The target is a zinc/iron-chelating domain-containing protein from Rhodocyclales.

Target sequence: MNKQKLRRTPPQELAVAAAGYQREAVIPHCPTCAAPCCKLDKLVLELEWAQLKGLWQLEESRKAFDKRLATGRGPIEIRPANGLYYAHSKPCPAFDAACGCTVYTTPLKPVGCSDFPVYENEGEIMADLRCEAVDLEALKAALTRDLGPDTRIKQSADRDFPFLVTLSVQR

Starting minibinder sequence: MKKKIKSVSVKIFKTKSGGFQALLNGKDRVFIQGNNLEAVISIIIAEILDDLKKKGLKYSASYKIKNIRKSKLIQLEITLTPIK

In silico complex, binder last:
């Protein structure tokens, strides 16, 4: 008997579903999170100049700002490396204690913030349990709702990073 | 004070956007997000050296990248050598 062929869900459909879960379950939790990532006490955030300029509301040119960093006159929470900027140790200016991330829907949101805690990766869903808002059963339910009742989900945890859970999503 | 050469293992995985995330061994609360592996490694080392400096310890660092299972997992071995 031929086993019914399961097909992988297209990556773009997974990406939309992951973004939906972040919007509906994760981002609304951030104002009440016990340990918000945007405080940057656990996260070092990579920024391009345009994002740094917008988030830190800088009025100077990049050249002028780089000179301030090189002479010790710049913000101590910004570490330059390889033409990029790394923010650490002080809260992201876009984090509001009442509302969470104030730039979530804007181009100022760094790309790395979209790879956490739930995202599509090479045809699978990655869920990072370091975020307290991630609930695997709720996530699976949301995926089934968004992708159809025939959705089949296989869960596995990374051996090296047990907090990283992979969901193989087929129908 | 007796100082020894130390080894730190850091595991790095690659994300969808081509970025890298690192978890420092013994520090499950610290991770670094970035799109340039060389820059991410330099920041990892800077964080480690800064933590040691806060404890009054001066080290220099070198590293070696090991290939690991599955092409998306990078194991970084950092060797810390005492300075005076």

Every structure and every change in binding described here is a computed prediction, not a measurement.

## Variant 1: Q21H/L23Y

Introducing Q21H/L23Y into the binder's second strand is predicted to strengthen binding. Q21 hydrogen-bonds to target R130 and the backbone of D115; histidine instead rests against D115 and Y119 and hydrogen-bonds to the latter. Tyrosine at binder position 23 keeps leucine's packing on target F161 and F163, reaches L164, and also hydrogen-bonds to Y119.

Rings bearing polar groups plausibly suit this partly aromatic, partly polar surface, although neither mutation can be credited alone. Despite losing the salt bridge from binder K16 to target E120, the variant becomes the incumbent, the design on which further mutations are made.

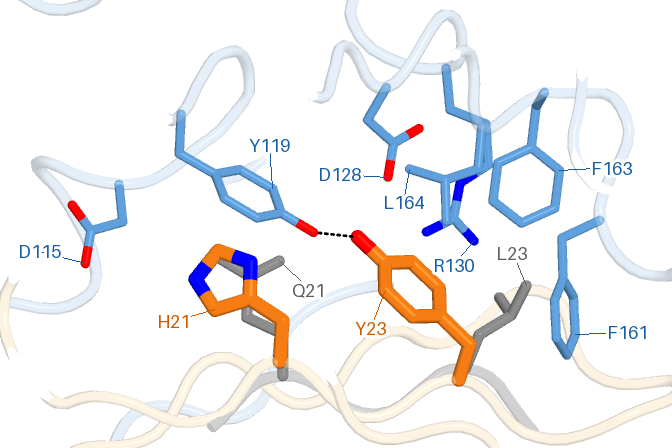
Q21H/L23Y near target D115, Y119, F161 and F163, with the old binder laid onto the new pose, old side chains gray, new ones orange and target residues blue. Throughout, dashed lines are the polar contacts of just the one model drawn; a bond that most other predictions lack is treated as absent in the text.

## Variant 2: S17A

The loop mutation S17A leaves predicted affinity about the same. Serine hydrogen-bonds to target D115, and alanine, lacking a hydroxyl, still bonds to that residue through the backbone. The hydroxyl therefore appears dispensable, but removing it gains nothing, and the incumbent keeps S17.

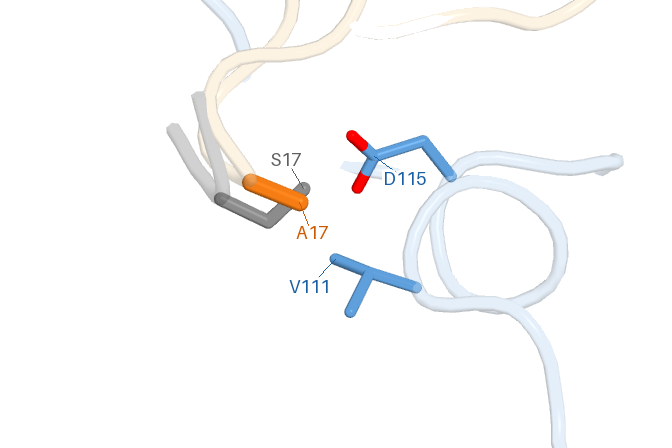
S17A beside target V111 and D115.

## Variant 3: K16S

Predicted affinity rises with K16S, in the same loop. The incumbent's lysine only grazes target Q12 and E120, whereas serine hydrogen-bonds to E120. A short polar residue probably fits this close approach better than a long, flexible one whose charge has no steady partner. The variant becomes the incumbent.

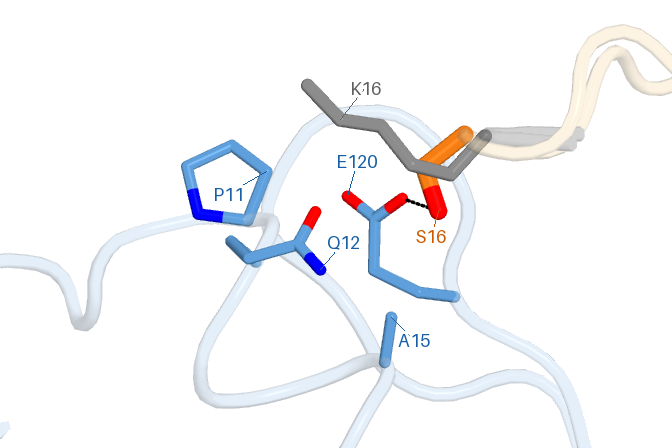
K16S with target P11, Q12, A15 and E120.

## Variant 4: R29Y/G34R/A46E

Combining R29Y/G34R/A46E makes no appreciable difference to predicted binding. Loop residue R29 packs against target K42, which tyrosine scarcely reaches. The new R34 makes a backbone hydrogen bond with target E46, and the glutamate in the binder's first helix forms a salt bridge with target R79.

However, binder F31, I32 and Q33 lose their backbone bonds or packing with target V44. Gains and losses may cancel, and the incumbent stands.

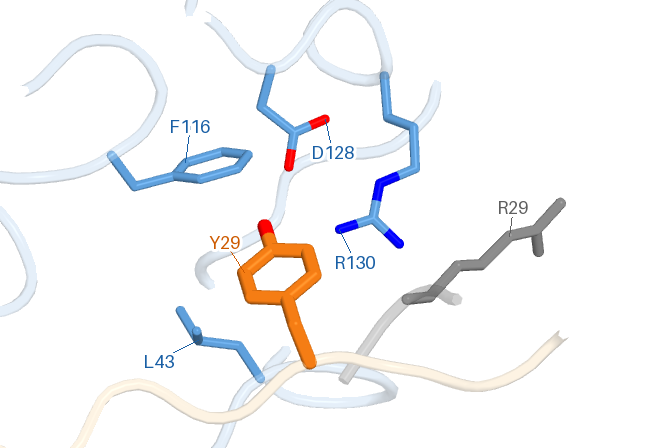
R29Y near target L43, F116, D128 and R130, with the old binder laid onto the new pose.

## Variant 5: N25I/N35K

With the loop mutations N25I/N35K, predicted affinity holds level. Isoleucine lies against target D160 and F161, where asparagine merely brushes F161. Lysine preserves the backbone hydrogen bond to target E46 and adds a salt bridge to E48. The contacts do not explain why these additions bring no benefit, and neither mutation is kept.

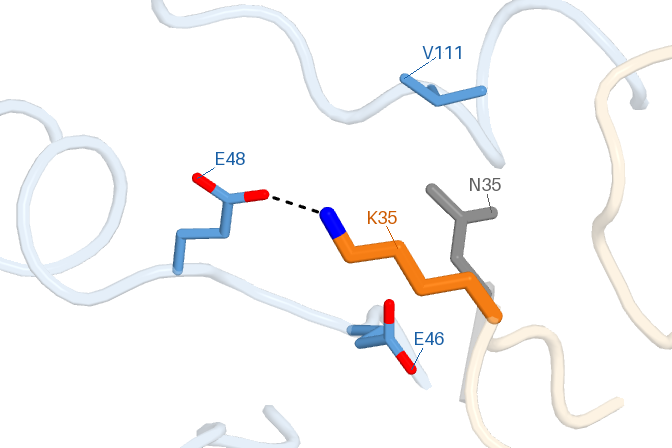
N35K with target E46, E48 and V111.

## Variant 6: Y23S/E47V

Y23S/E47V is predicted to weaken binding. Serine still touches target F161 and F163 but gives up tyrosine's hydrogen bond to Y119 and its packing with L164. In the binder's helix, valine abolishes the salt bridge from E47 to target R79 and finds no lasting contact. Either loss could account for the decline, and the variant is discarded.

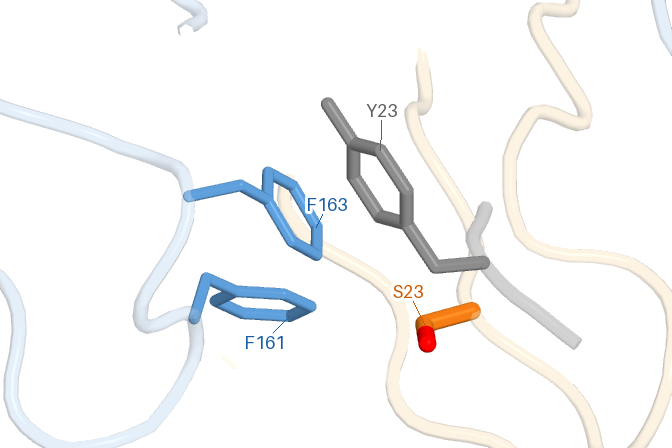
Y23S beside target F161 and F163, with the old binder superimposed on the new pose.

## Variant 7: A46Q

Predicted binding is essentially unchanged by the helix mutation A46Q. Alanine sits against target R79, while the longer glutamine makes only glancing contact. This small packing interaction seems to contribute little, and the incumbent retains A46.

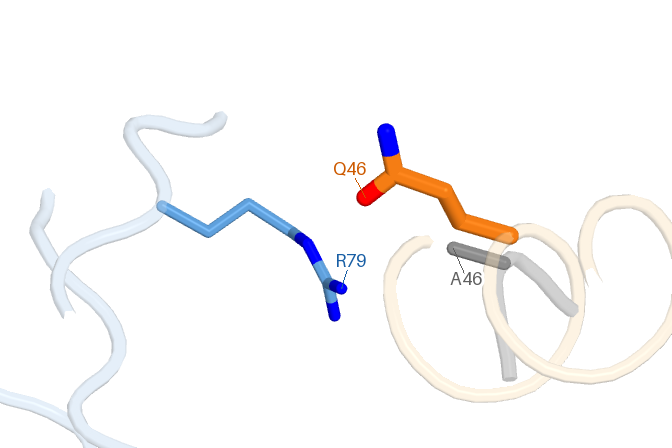
A46Q next to target R79.

## Variant 8: F31D

Predicted affinity falls with F31D, in the third strand. Phenylalanine packs against target L43 and F116 while its backbone pairs with those of K42 and V44. Aspartate preserves the pairing and the L43 contact but loses F116; elsewhere, binder K72 loses contacts with target N121 and E124.

Backbone pairing alone thus appears insufficient. A carboxylate is costly to strip of water and probably makes a poor cover for this hydrophobic patch. The incumbent is unchanged.

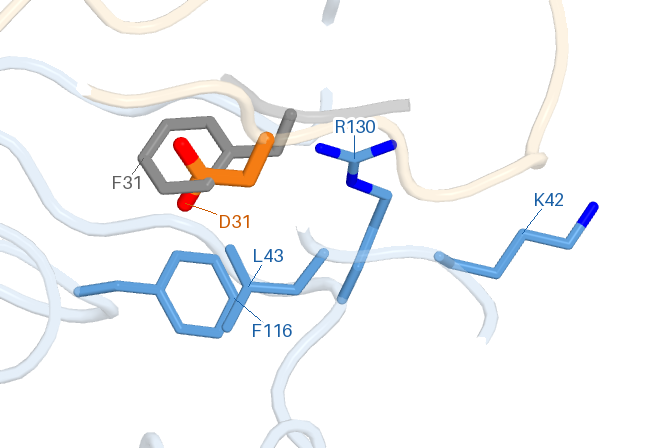
F31D among target K42, L43, F116 and R130.

## Variant 9: F13Q/N36K

The pair F13Q/N36K is predicted to weaken binding. F13, in the first strand, lies against target N121, M126 and L164, and glutamine exchanges that packing for a hydrogen bond to Y119. Binder loop residue N36 has a backbone hydrogen bond with target E46 and touches L84; lysine keeps neither interaction.

The new polar contact apparently cannot repay these losses, though each mutation's share is unknown. Neither is carried forward.

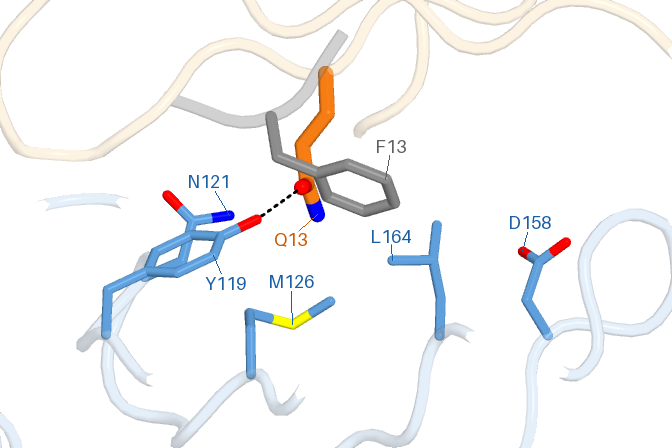
F13Q with target Y119, N121, M126 and L164.

## Variant 10: K11E/S16G/A46G

With K11E/S16G/A46G, predicted affinity falls. K11, in the first strand, forms salt bridges with target D158 and D160, whereas glutamate puts a negative charge beside D160. Binder G16 still bonds to target E120, backbone to backbone, and G46 hardly reaches target R79. The hydrogen bond from binder Y23 to target Y119 also disappears.

Charge repulsion is a likely cause, but the glycines may contribute by loosening the loop and helix. The incumbent stays.

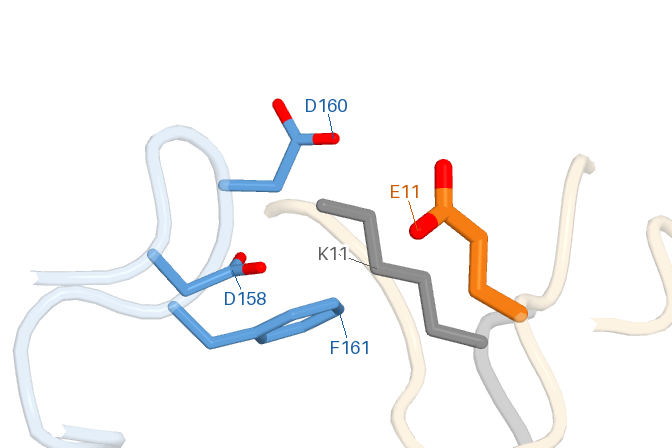
K11E beside target D158, D160 and F161.

## Variant 11: A46E

On its own, A46E has little effect on predicted affinity. Alanine's packing against target R79 gives way to marginal contact, and the salt bridge seen in variant 4 does not form. Placing opposite charges near each other does not guarantee that they pair. The mutation is not adopted.

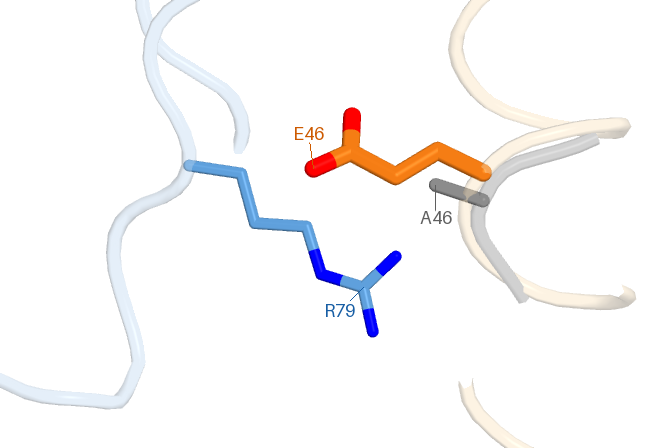
A46E next to target R79.

## Variant 12: Y23I/V40L/A46D

Y23I/V40L/A46D is predicted to weaken binding. Isoleucine maintains contact with target F161 and F163 but, like serine earlier, loses Y119 and L164. In the binder's helix, position 40 only skims target Y86 before and after, and aspartate at 46 gives up close packing with target R79.

Since other replacements of A46 are tolerated, suspicion falls on the missing tyrosine, although aspartate is also a poor helix former. The variant is set aside.

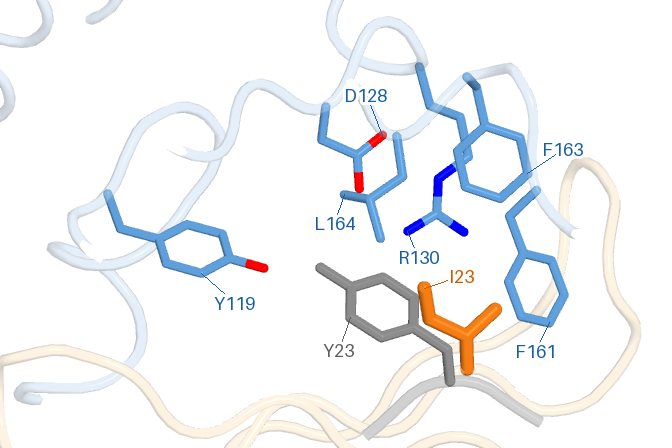
Y23I with target Y119, F161, F163 and L164.

## Variant 13: T15Y/Y23V

Predicted affinity falls sharply with T15Y/Y23V. T15, in the first strand, hydrogen-bonds to target D115 and nestles against D115 and Y119. The much larger tyrosine keeps the Y119 contact but bonds to target D128 and R130 instead. Valine at binder position 23 retains only target F161.

The whole binder shifts, and its K11 and F13 lose target D158 and M126, respectively. Added bulk at one site and lost reach at the other may together unseat the sheet. The incumbent remains.

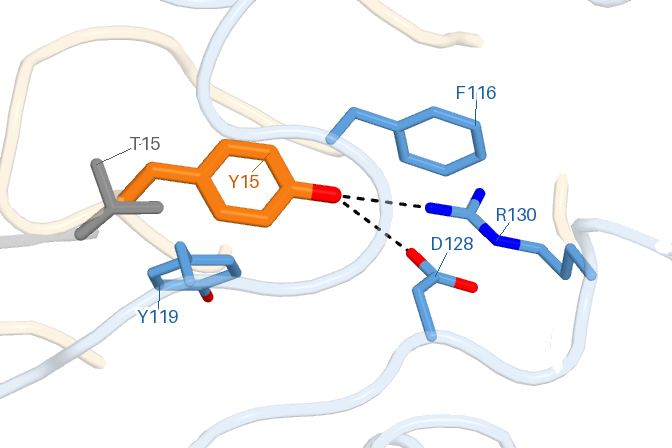
T15Y near target F116, Y119, D128 and R130, with the old binder overlaid on the new pose.

## Variant 14: V30I/F31L/Q33M

V30I/F31L/Q33M, in and just before the third strand, is predicted to strengthen binding greatly. Position 30 stays at the fringe of the interface. Leucine at 31 preserves phenylalanine's packing with target L43 and F116, so an aromatic ring seems unnecessary. Methionine at 33 gives up glutamine's hydrogen bond to the backbone of target G112, keeps the packing with L43 and G112, and adds F116.

Backbone pairing with target K42, V44 and E46 survives, and binder N25 and R29 now settle against target F161. A reasonable inference is that leucine and the flexible, nonpolar methionine cover the hydrophobic patch more completely, though no mutation is tested alone. All three pass into the new incumbent.

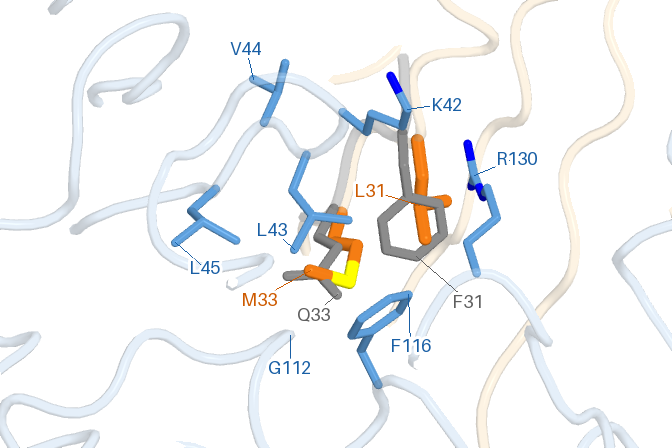
F31L and Q33M with target K42, L43, V44, G112 and F116.

## Variant 15: G19V/A39G/S62T

Predicted affinity hardly moves with G19V/A39G/S62T. Valine in the second strand gains contact with target G112, while glycine in the helix loses most of alanine's packing with target A81, N82 and Y86. Binder position 62, in the fourth strand, has no stable target contact either way. The changes may offset each other or each be minor, and none is retained.

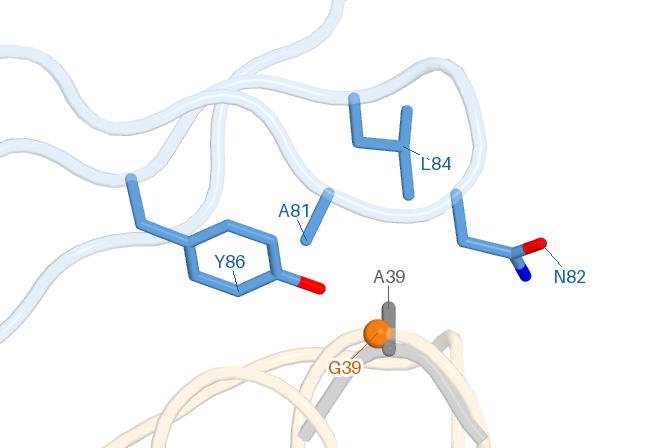
A39G with target A81, N82, L84 and Y86.

## Variant 16: I32V

Shortening a third-strand side chain with I32V leaves predicted binding much as it is. Valine touches target V44 and Y86 just as isoleucine does, suggesting that either branched hydrophobic residue suffices. The incumbent keeps I32.

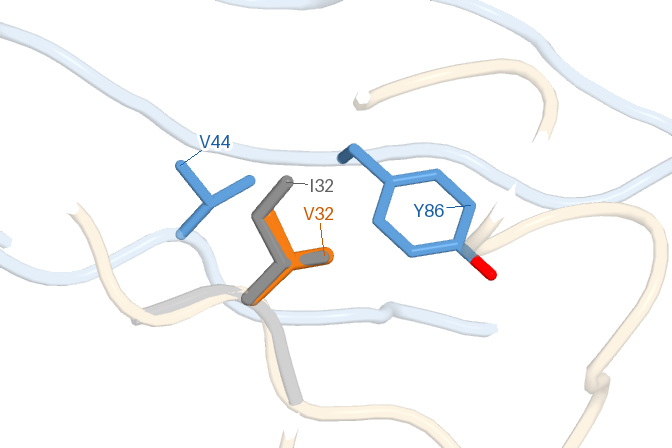
I32V beside target V44 and Y86.

## Variant 17: A39G

Taken alone, A39G is predicted to be roughly neutral. Packing with target A81, N82 and Y86 again fades, but binder N36 gains a hydrogen bond to target N82, and binder V40 a backbone hydrogen bond to target Y86. These bonds, also seen in variant 15, may compensate for the missing methyl group. The incumbent keeps A39.

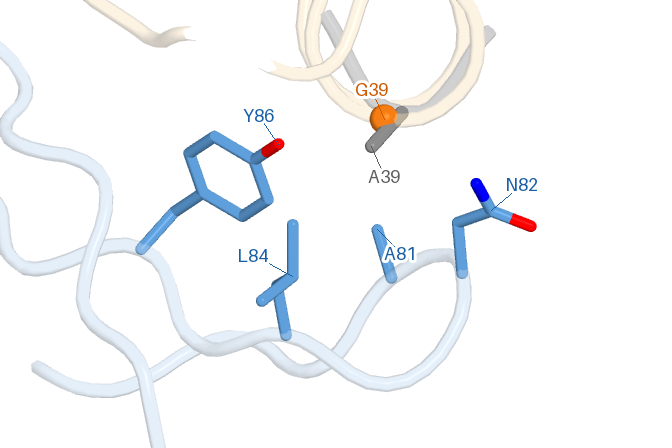
A39G near target A81, N82, L84 and Y86.

## Variant 18: G19V/I32V/N67D

G19V/I32V/N67D yields about the same predicted affinity as the incumbent. Valine at 19 reaches target V111, where glycine has no steady partner, and valine at 32 preserves packing with target V44 and Y86. Binder loop position 67 stays out of contact. Extra packing from position 19 again brings no evident gain, and the variant is not adopted.

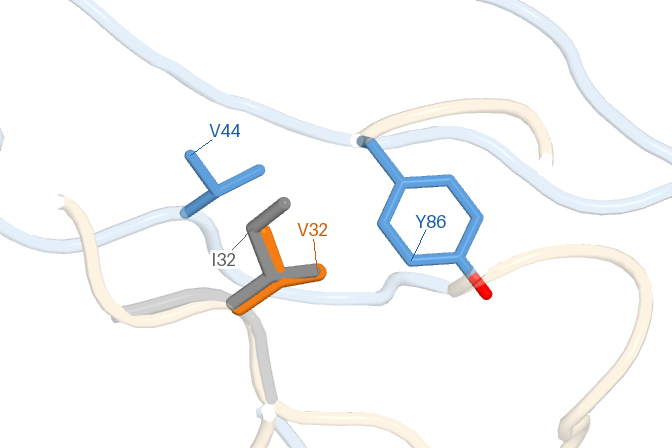
I32V with target V44 and Y86.

## The resulting design

The best design is variant 14, which carries K16S/Q21H/L23Y/V30I/F31L/Q33M. Its interface is modelled with confidence, and its predicted binding is far stronger than that of the starting design.

Final sequence: MKKKIKSVSVKIFKTSSGGFHAYLNGKDRILIMGNNLEAVISIIIAEILDDLKKKGLKYSASYKIKNIRKSKLIQLEITLTPIK

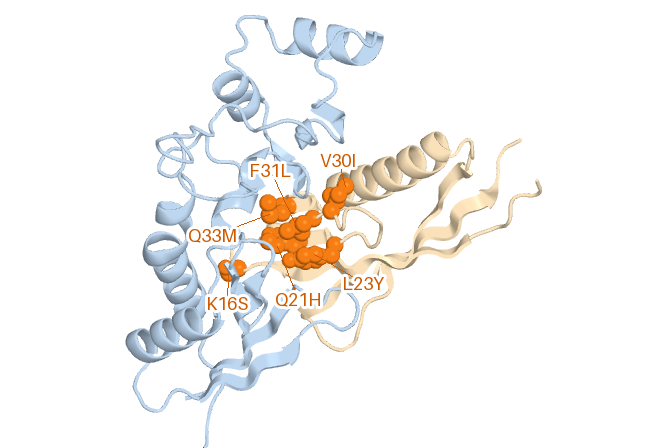
The final complex, with the target pale blue, the binder pale orange and side chains that differ from the start shown as orange spheres.

## What this target wants from a binder

The predictions favor a binder strand that pairs with the backbone of target K42, V44 and E46 and presents nonpolar side chains. Leucine at binder position 31 and methionine at 33 cover target L43 and F116, while isoleucine or valine at 32 meets target V44 and Y86.

On the neighboring strands, the favored arrangement has tyrosine at 23, combining a hydrogen bond to target Y119 with packing on F161, F163 and L164. Binder H21 and the compact T15 lie against target D115 and Y119, and binder F13 covers target M126 and L164. Around these sit polar partners: serine at 16 for target E120, lysine at 11 for target D158 and D160, and acidic residues at 47 and 50 for target R79.

The predictions disfavor aspartate at binder position 31. They also disfavor every variant that replaces Y23, reverses the charge at 11, makes 13 polar, enlarges 15 or removes the acid at 47, although each of these changes comes with other mutations. The substitutions tried alone at 17, 39 and 46 make little difference. Overall, the predictions reward matching side chains to the target's hydrophobic and polar patches more than simply adding contacts.